The target is a DUF2007 domain-containing protein from Bacteroidales bacterium CF, possibly just one domain of it. The site combines a strand near its N-terminus, a loop near its C-terminus, and neighbouring helices and loops. The binder is a nanobody, numbered sequentially rather than by an antibody scheme. All structures and outcomes here are computed, and nothing has been measured.

Target sequence: MDKWITILTSAYPQDILIPRSNLEANGIHTFLKDEFYNSVINIYPTSNVKLQVPEEEYQAAAEILTAAGYEILPKK

Starting nanobody: QVQLQQSGGGLVQAGGSLRLSCAASGRTSSRYSVGWFRQAPGKEREFVGGITLIGSSTTYADSVRGRFTISRDDAKATVYLQMNSLKPEDTAVYYCATPGVGYKNLEGAPYSIWGQGTQVTVSS

Predicted starting complex, target first:
């Protein structure tokens, strides 16, 4: 199966939806991975939302998001 | 409800130093980018400086460059503003804020979450 590469992350899921919509509007496939974990000392779960794209689409996605001003994660 | 929790601040003599802290409270598991702003009474809120998410690059307004330093401690999900050589003109309420995702230009980023503000008063 194709490899998925994380291109952006956010601690706040609502802020990842705009760049995701931008990618999908340009024909880029996306997947949101939401990592939750519990801690015995925390009242709230912590989260780290990852916006992922297929490896073969990463370069195109990076160009789109860079033009929109985002600080993208390096490939891998 | 997610918020940025600020600490530090207070009254200091001109030439002195203070360190402000900005910690994510609630739902955060990783590093985040921060912009620092300040607002003096009767003035517009102005950008002071910030630190980017991926590269940890710092930028500063001209009025504070060389005196203020921004750093982060990822283990504590905390960003610091170290203020040295303070002047009476630095008196203001200081705010930290985050756009959630990383932006290359922090001064122009769309900040969605703001800290509660911390008073800094610099006496002559």
């Amino acid at each position: 199966m194709d490899k998925w590469i994380t291109i952006l992350t956010s601690a706040y899921p609502q802020d990842i939806l705009i760049p995701r919509s931008n990618l999908e509007a340009n024909g880029i496939h996306t997947f949101l991975k939401d990592e939750f974990y519990n801690s015995v000392i925390n009242i709230y779960p912590t989260s780290n939302v990852k916006l992922q794209v297929p490896e073969e689409e990463y370069q195109a996605a990076a160009e789109i998001l860079t033009a929109a001003g985002y600080e993208i994660l390096p490939k891998k | 409800q997610v918020q940025l929790q600020q600490s530090g601040g207070g009254l200091v003599q001109a030439g002195g130093s203070l360190r402000l802290s900005c910690a994510a409270s609630g739902r955060t598991s990783s590093r985040y980018s921060v912009g620092w702003f300040r607002q003096a009474p009767g003035k517009e809120r102005e950008f002071v400086g910030g630190i980017t998410l991926i590269g940890s690059s710092t930028t500063y307004a001209d009025s504070v460059r060389g005196r203020f330093t921004i750093s982060r401690d990822d283990a504590k999900a905390t960003v610091y503003l170290q203020m040295n050589s303070l002047k009476p003109e630095d008196t203001a309420v200081y705010y930290c804020a985050t756009p959630g995702v990383g932006y290359k230009n922090l001064e122009g980023a769309p900040y969605s979450i703001w800290g509660q503000g911390t008073q800094v008063t610099v006496s002559s």

At the start, the nanobody's CDR2 backbone hydrogen-bonds to target Glu71. CDR3 runs along target Gly69 to Glu71 and also reaches Ser10, Tyr12 and Asp15. Each trial mutates the best nanobody so far, called the parent.

## Trial 1: Position 103

What does Tyr103Asn do in CDR3?

Result: It ranks worse. The parent's Tyr103 packs against target Tyr70, while the variant has no reliable pose. A small amide probably cannot replace the ring's broad surface.

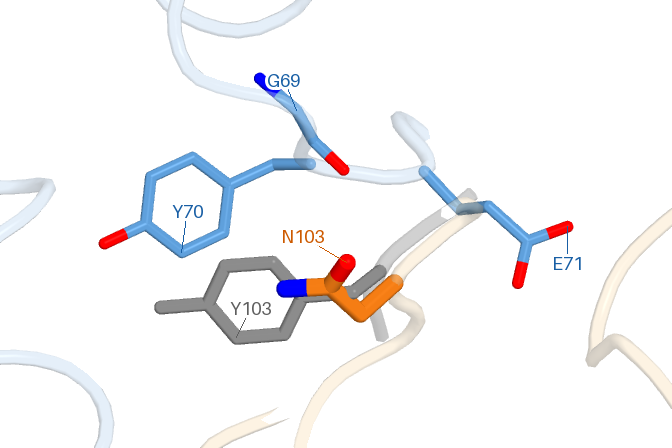
Tyr103Asn near target Gly69, Tyr70 and Glu71, with the old side chain gray, the new one orange and target residues blue. Only one of the repeated predictions is pictured each time, with dashes for its possible hydrogen bonds; the text follows the consensus of the predictions, so the two can differ.

## Trial 2: Position 104

How does Lys104Thr fare in CDR3?

Result: Predicted affinity is about the same, so the parent stays. Threonine loses lysine's hydrogen bond to the target's Thr66 backbone, keeps the backbone pairing with Gly69 and adds a side-chain bond there. New bonds elsewhere, including binder Ser33 to target Glu71, may also compensate.

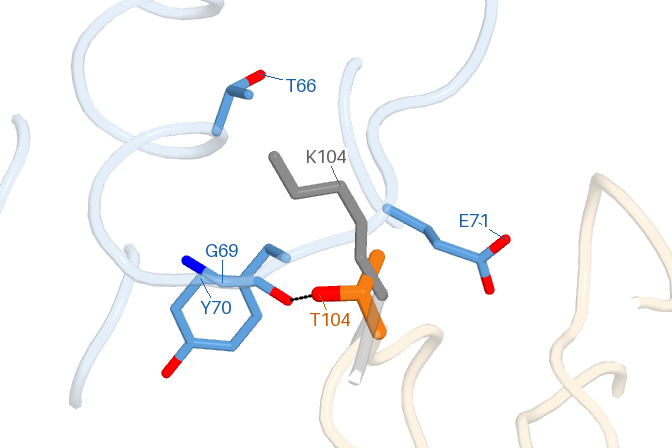
Lys104Thr near target Thr66, Gly69 and Glu71.

## Trial 3: Positions 30 and 53

What follows from Ser30Arg/Leu53Lys, in CDR1 and CDR2?

Result: The ranking holds about level, and neither is kept. Arg30 only grazes the target, as serine did. Lys53 retains the backbone bond to target Glu71 and adds a hydrogen bond to Thr9, but binder Ile113 loses its packing on target Tyr12.

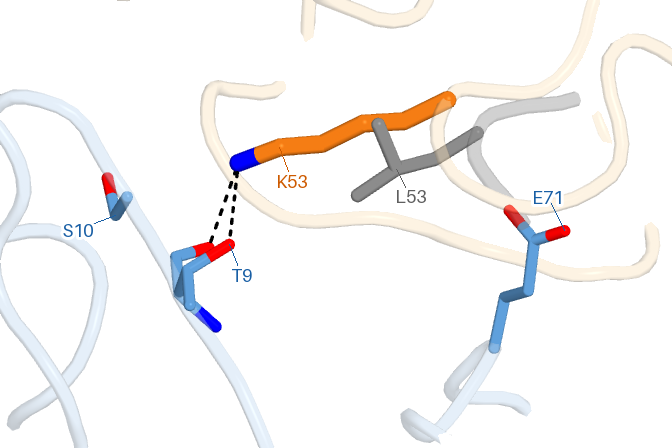
Leu53Lys near target Thr9, Ser10 and Glu71.

## Trial 4: Position 30

What about Ser30Asp in CDR1?

Result: There is no clear predicted change, and the parent stands. Serine only brushes target Asn48, whereas aspartate packs and hydrogen-bonds there. The bond may merely repay the cost of displacing water.

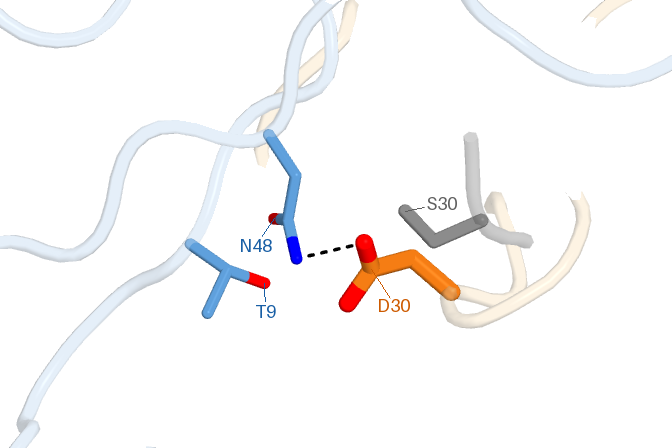
Ser30Asp near target Thr9 and Asn48.

## Trial 5: Positions 28 and 101

How does Thr28Ser/Val101Gln compare, in CDR1 and CDR3?

Result: It is a predicted loss, with no dependable pose. The parent's Thr28 hardly meets the target, while Val101 nestles against target Ser10, Asp15 and Tyr70. The longer, polar glutamine is the likelier cause, though it is not tested alone.

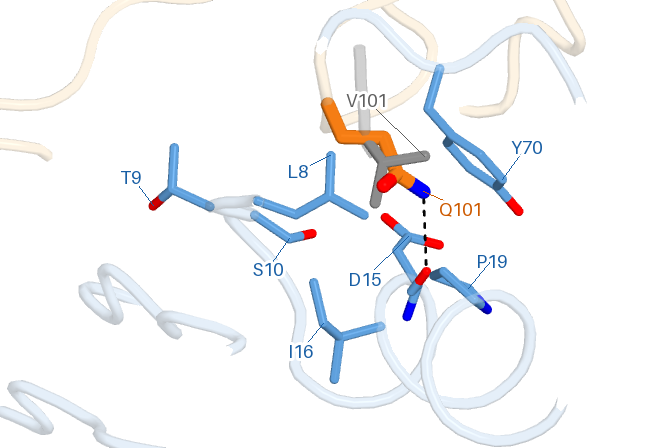
Val101Gln near target Leu8, Ser10, Asp15 and Tyr70.

## Trial 6: Positions 100 and 108

What does Gly100Ser/Gly108Thr do in CDR3?

Result: It ranks better and becomes the parent. Gly100 only skims the target, but serine brings a hydroxyl and hydrogen-bonds to target Ser10 and Asp15. Position 108 makes no lasting contact before or after. Ser100 offers the more direct explanation, although threonine could influence the loop's shape.

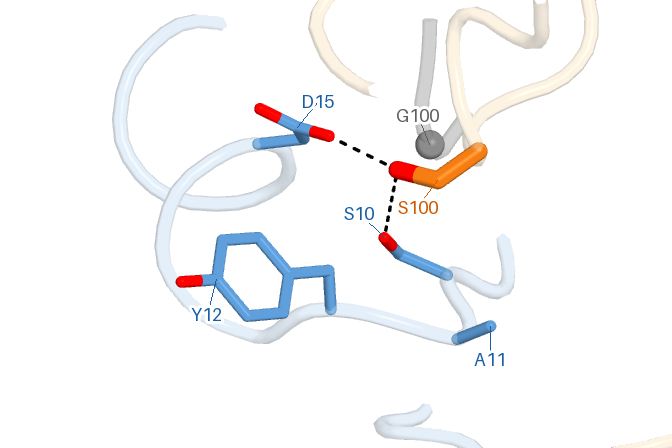
Gly100Ser near target Ser10, Ala11, Tyr12 and Asp15.

## Trial 7: Positions 27 and 103

What comes of Arg27Pro/Tyr103Ser, in CDR1 and CDR3?

Result: Predicted affinity is far lower, and the pose is uncertain. In the parent, Arg27 rests on target Thr46, and Tyr103 packs and hydrogen-bonds with target Tyr70. Losing the ring may hurt, as in trial 1, and proline could also distort CDR1.

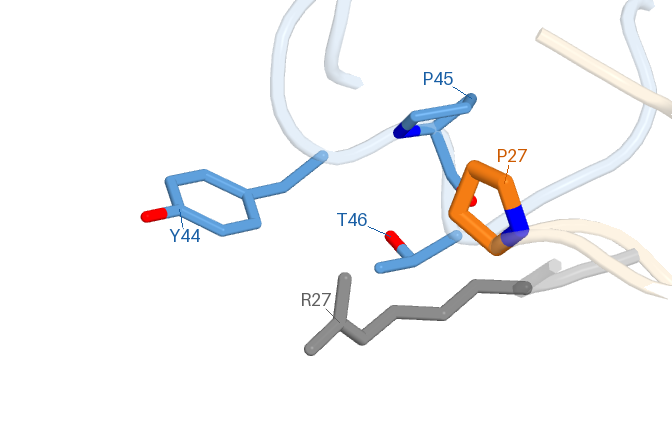
Arg27Pro near target Tyr44, Pro45 and Thr46, with the variant laid onto the parent's pose.

## Trial 8: Position 54

How does Ile54Val fare in CDR2?

Result: It is a predicted gain and is carried forward. Valine keeps the backbone bond to target Glu71 and the packing on Glu71 and Leu73, giving up contact with Ile72. Binder Thr52 gains a hydrogen bond to target Glu71. Removing a carbon may let the loop settle more comfortably.

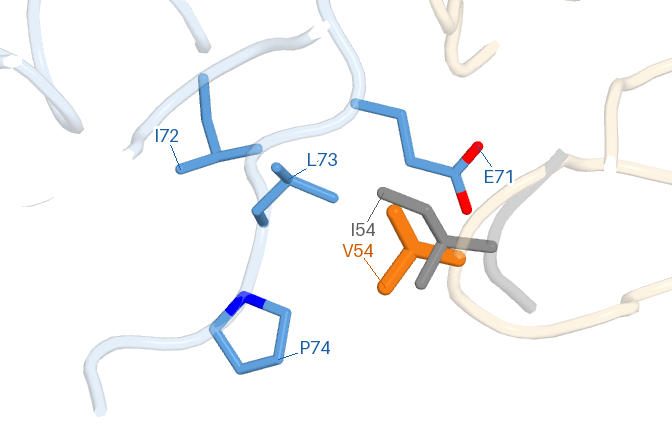
Ile54Val near target Glu71, Ile72 and Leu73.

## Trial 9: Positions 100 and 103

What happens with Ser100Leu/Tyr103Leu in CDR3?

Result: The variant ranks far worse and has no reliable pose. Leucine lacks both the hydroxyl that Ser100 offers target Ser10 and Asp15 and the ring that Tyr103 lays against target Tyr70. Either loss could be responsible.

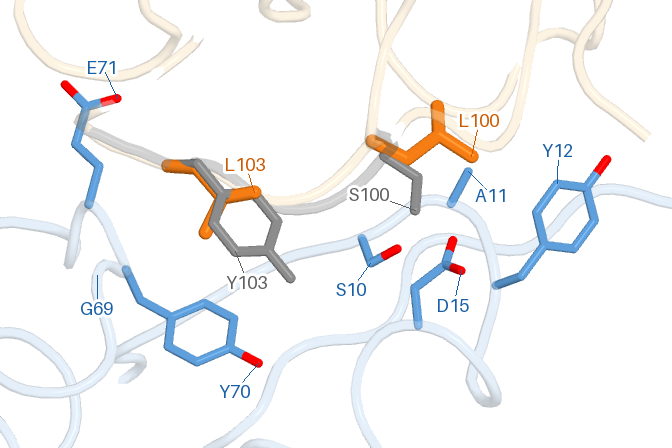
Ser100Leu/Tyr103Leu near target Ser10, Asp15 and Tyr70.

## Trial 10: Position 102

What does Gly102Ala change in CDR3?

Result: Predicted affinity is higher, making this the new parent. Alanine preserves glycine's backbone pairing with target Glu71, and its methyl may steady the loop. Binder Ser100 trades target Ser10 for bonds to the Ala11 backbone. Binder Val54 reaches target Pro74, while binder Thr52 loses its bond to Glu71.

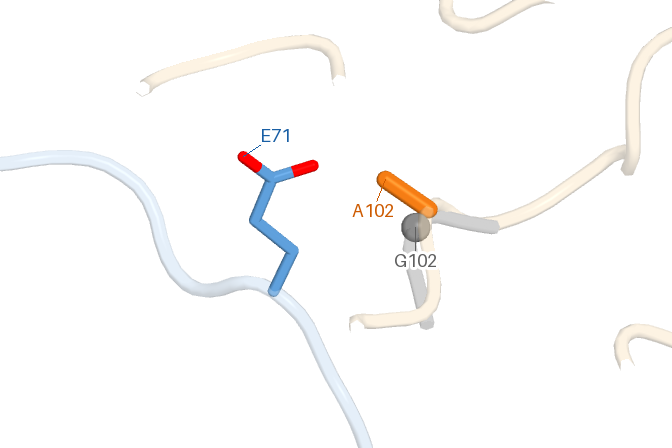
Gly102Ala beside target Glu71.

## Trial 11: Position 53

How does Leu53His compare in CDR2?

Result: The predicted loss is large, so leucine stays. Both residues bond to target Glu71 through their backbone, and the contacts do not explain the drop.

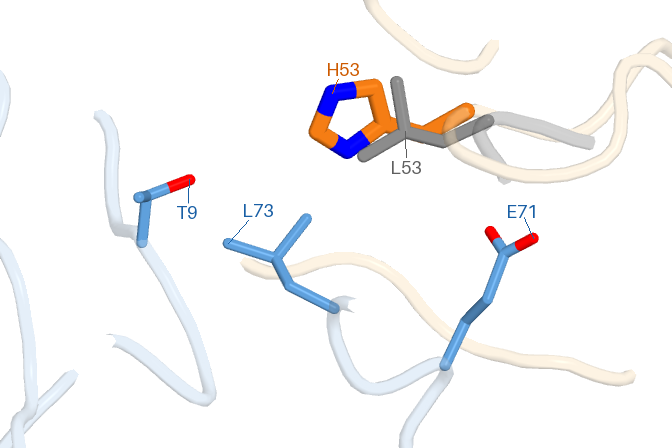
Leu53His near target Thr9, Glu71 and Leu73.

## Trial 12: Positions 102 and 103

What follows from Ala102Arg/Tyr103Ile in CDR3?

Result: It ranks far worse, with no trustworthy pose. Arginine may crowd the backbone pairing between binder Ala102 and target Glu71, while isoleucine removes the ring facing target Tyr70. Their effects cannot be separated.

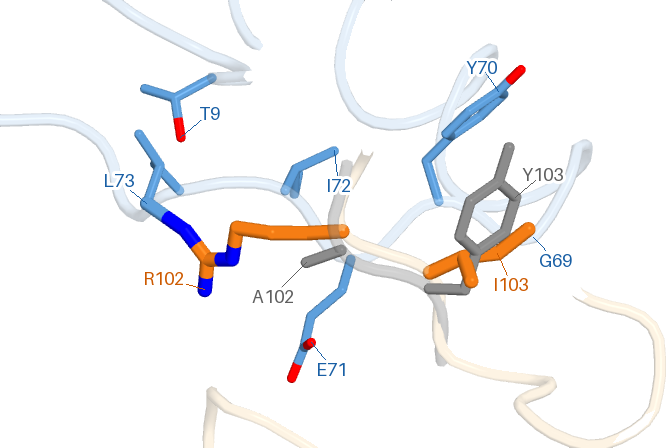
Ala102Arg/Tyr103Ile near target Gly69, Tyr70 and Glu71.

## Trial 13: Position 103

What about Tyr103His in CDR3?

Result: It ranks about level, and the parent keeps tyrosine. Histidine still packs on target Tyr70 and also touches Gly69. Since asparagine ranks worse here, a flat aromatic ring seems to matter more than tyrosine's hydroxyl.

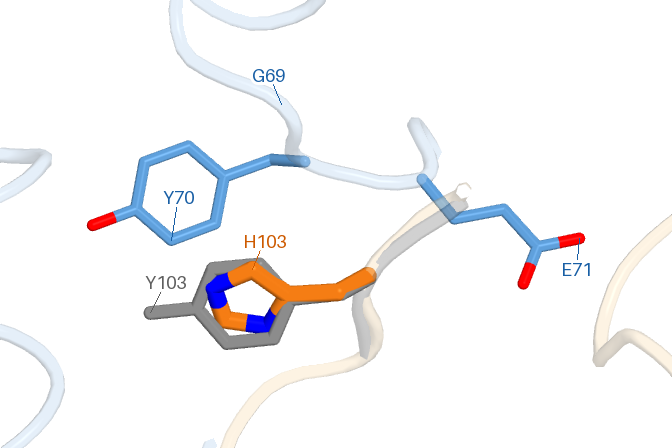
Tyr103His near target Gly69, Tyr70 and Glu71.

## Trial 14: Positions 52 and 100

How does Thr52Ile/Ser100Met fare, in CDR2 and CDR3?

Result: Predicted affinity is much lower, and no pose is convincing. The parent's Thr52 only grazes target Glu71, but Ser100 hydrogen-bonds to target Asp15 and the backbones of Ala11 and Tyr12. Methionine probably suits that polar spot poorly, though isoleucine may contribute.

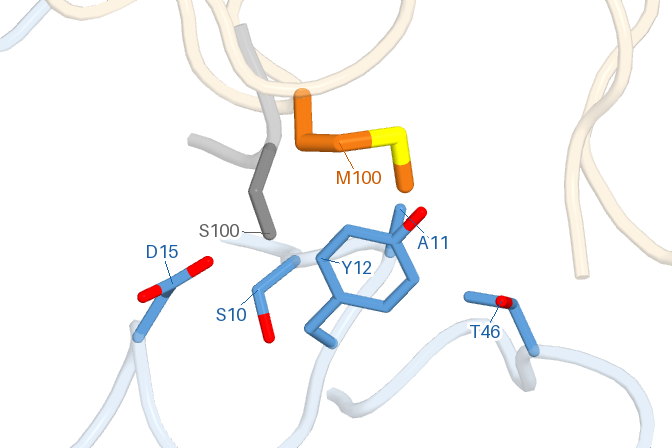
Ser100Met near target Ala11, Tyr12 and Asp15, with the variant laid onto the parent's pose.

## Trial 15: Position 54

What does Val54His do in CDR2?

Result: It is a large predicted loss. Histidine keeps valine's contacts with target Glu71, Leu73 and Pro74, while binder Ser100 loses side-chain bonds to the target's Ala11 and Tyr12 backbone. A bulkier, more polar ring may shift how the nanobody sits.

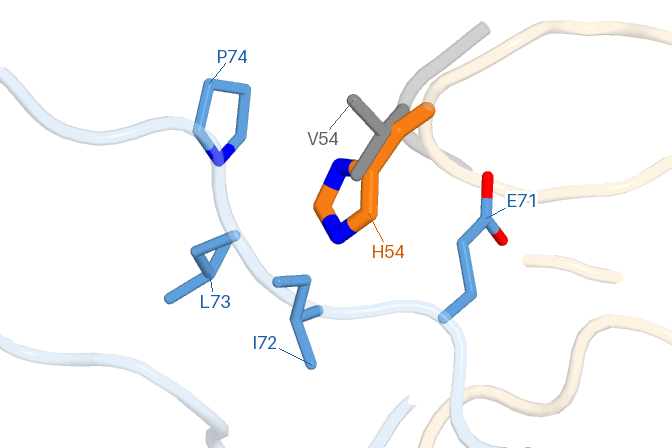
Val54His near target Glu71, Leu73 and Pro74.

## Trial 16: Positions 53 and 112

What comes of Leu53Ile/Ser112Met, in CDR2 and CDR3?

Result: The pair ranks far worse. Ile53 retains the backbone bond to target Glu71, and Met112, like the parent's serine, makes only glancing contact. Binder Val54 loses target Leu73, and binder Lys104 trades its bond to target Thr66 for packing on Tyr70. Which mutation drives this is unclear.

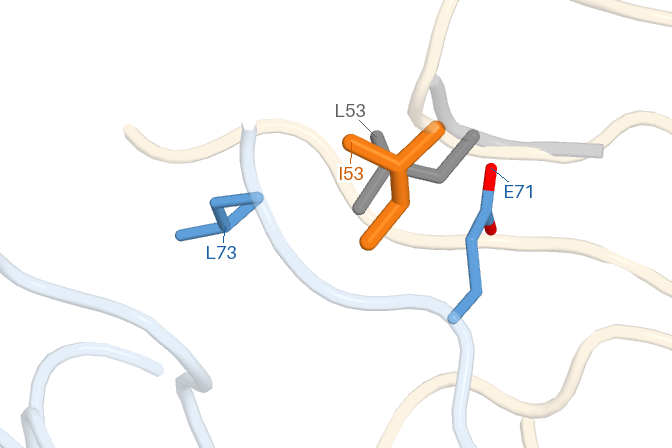
Leu53Ile near target Glu71 and Leu73.

## Trial 17: Positions 54 and 100

How does Val54Leu/Ser100Leu compare, in CDR2 and CDR3?

Result: Predicted affinity is far lower, and the pose is unresolved. Leucine adds bulk where Val54 meets target Leu73 and Pro74, and removes Ser100's hydroxyl beside target Asp15. Both positions seem to prefer compact residues, but neither mutation is isolated.

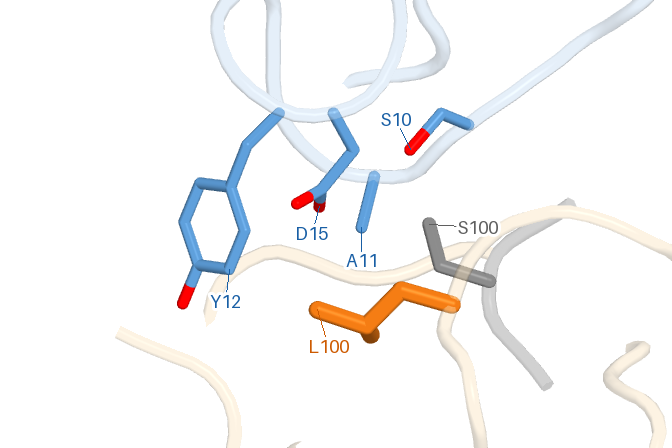
Ser100Leu near target Ala11, Tyr12 and Asp15.

## Trial 18: Positions 28 and 112

What happens with Thr28Leu/Ser112Asn, in CDR1 and CDR3?

Result: It is a predicted gain, and both are kept. Leu28 brushes target Ala11 and Ser47, where threonine had no lasting contact. Asn112 turns serine's light touch into packing on target Tyr12 and a hydrogen bond to Asp15. The amide's longer reach may help, though the credit cannot be divided. Binder Ser100 now packs on target Ala11 but loses its side-chain bonds to the Ala11 and Tyr12 backbone, suggesting these are dispensable.

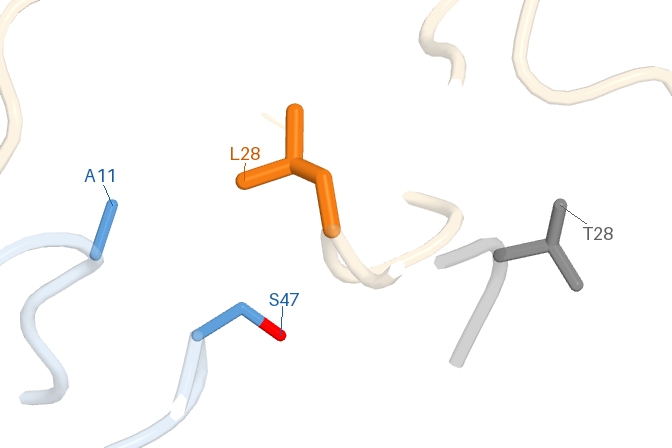
Thr28Leu near target Ala11 and Ser47, with the old binder laid onto the new pose.

## What this target wants

The best design carries Thr28Leu/Ile54Val/Gly100Ser/Gly102Ala/Gly108Thr/Ser112Asn. It ranks far better than the start, and its predicted interface is confident.

Final nanobody: QVQLQQSGGGLVQAGGSLRLSCAASGRLSSRYSVGWFRQAPGKEREFVGGITLVGSSTTYADSVRGRFTISRDDAKATVYLQMNSLKPEDTAVYYCATPSVAYKNLETAPYNIWGQGTQVTVSS

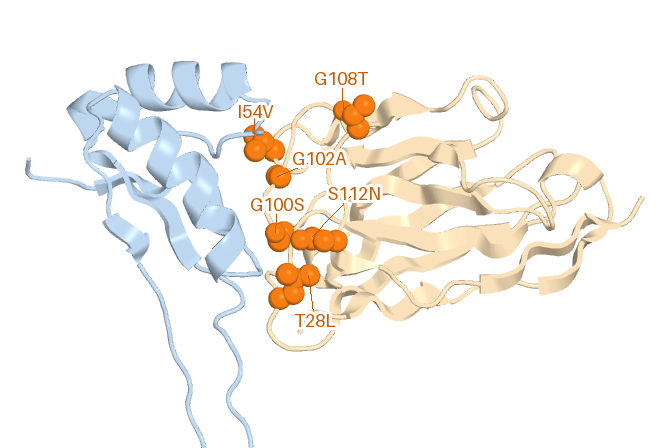
The final complex, with the target pale blue, the binder pale orange and side chains that differ from the start as orange spheres.

The predictions favor a binder that grips the target's Gly69 to Glu71 stretch with its backbone, through positions 53, 54, 102 and 104. Around that grip, they favor compact valine at 54 against target Leu73 and Pro74, alanine at 102, and an aromatic ring at 103 against target Tyr70. Leucine remains a sound choice at 53, while 104 accepts lysine or threonine.

Across the site, the favored design places small polar residues, Ser100 and Asn112, beside target Asp15. Hydrophobic Val101 packs on target Leu8, Ser10, Asp15 and Tyr70, and Ile113 rests on target Tyr12.

The predictions argue against histidine at 53 or 54 and against losing the ring at 103. With less certainty, because the evidence comes from paired mutations, they also disfavor large hydrophobic residues at 100, glutamine at 101 and arginine at 102.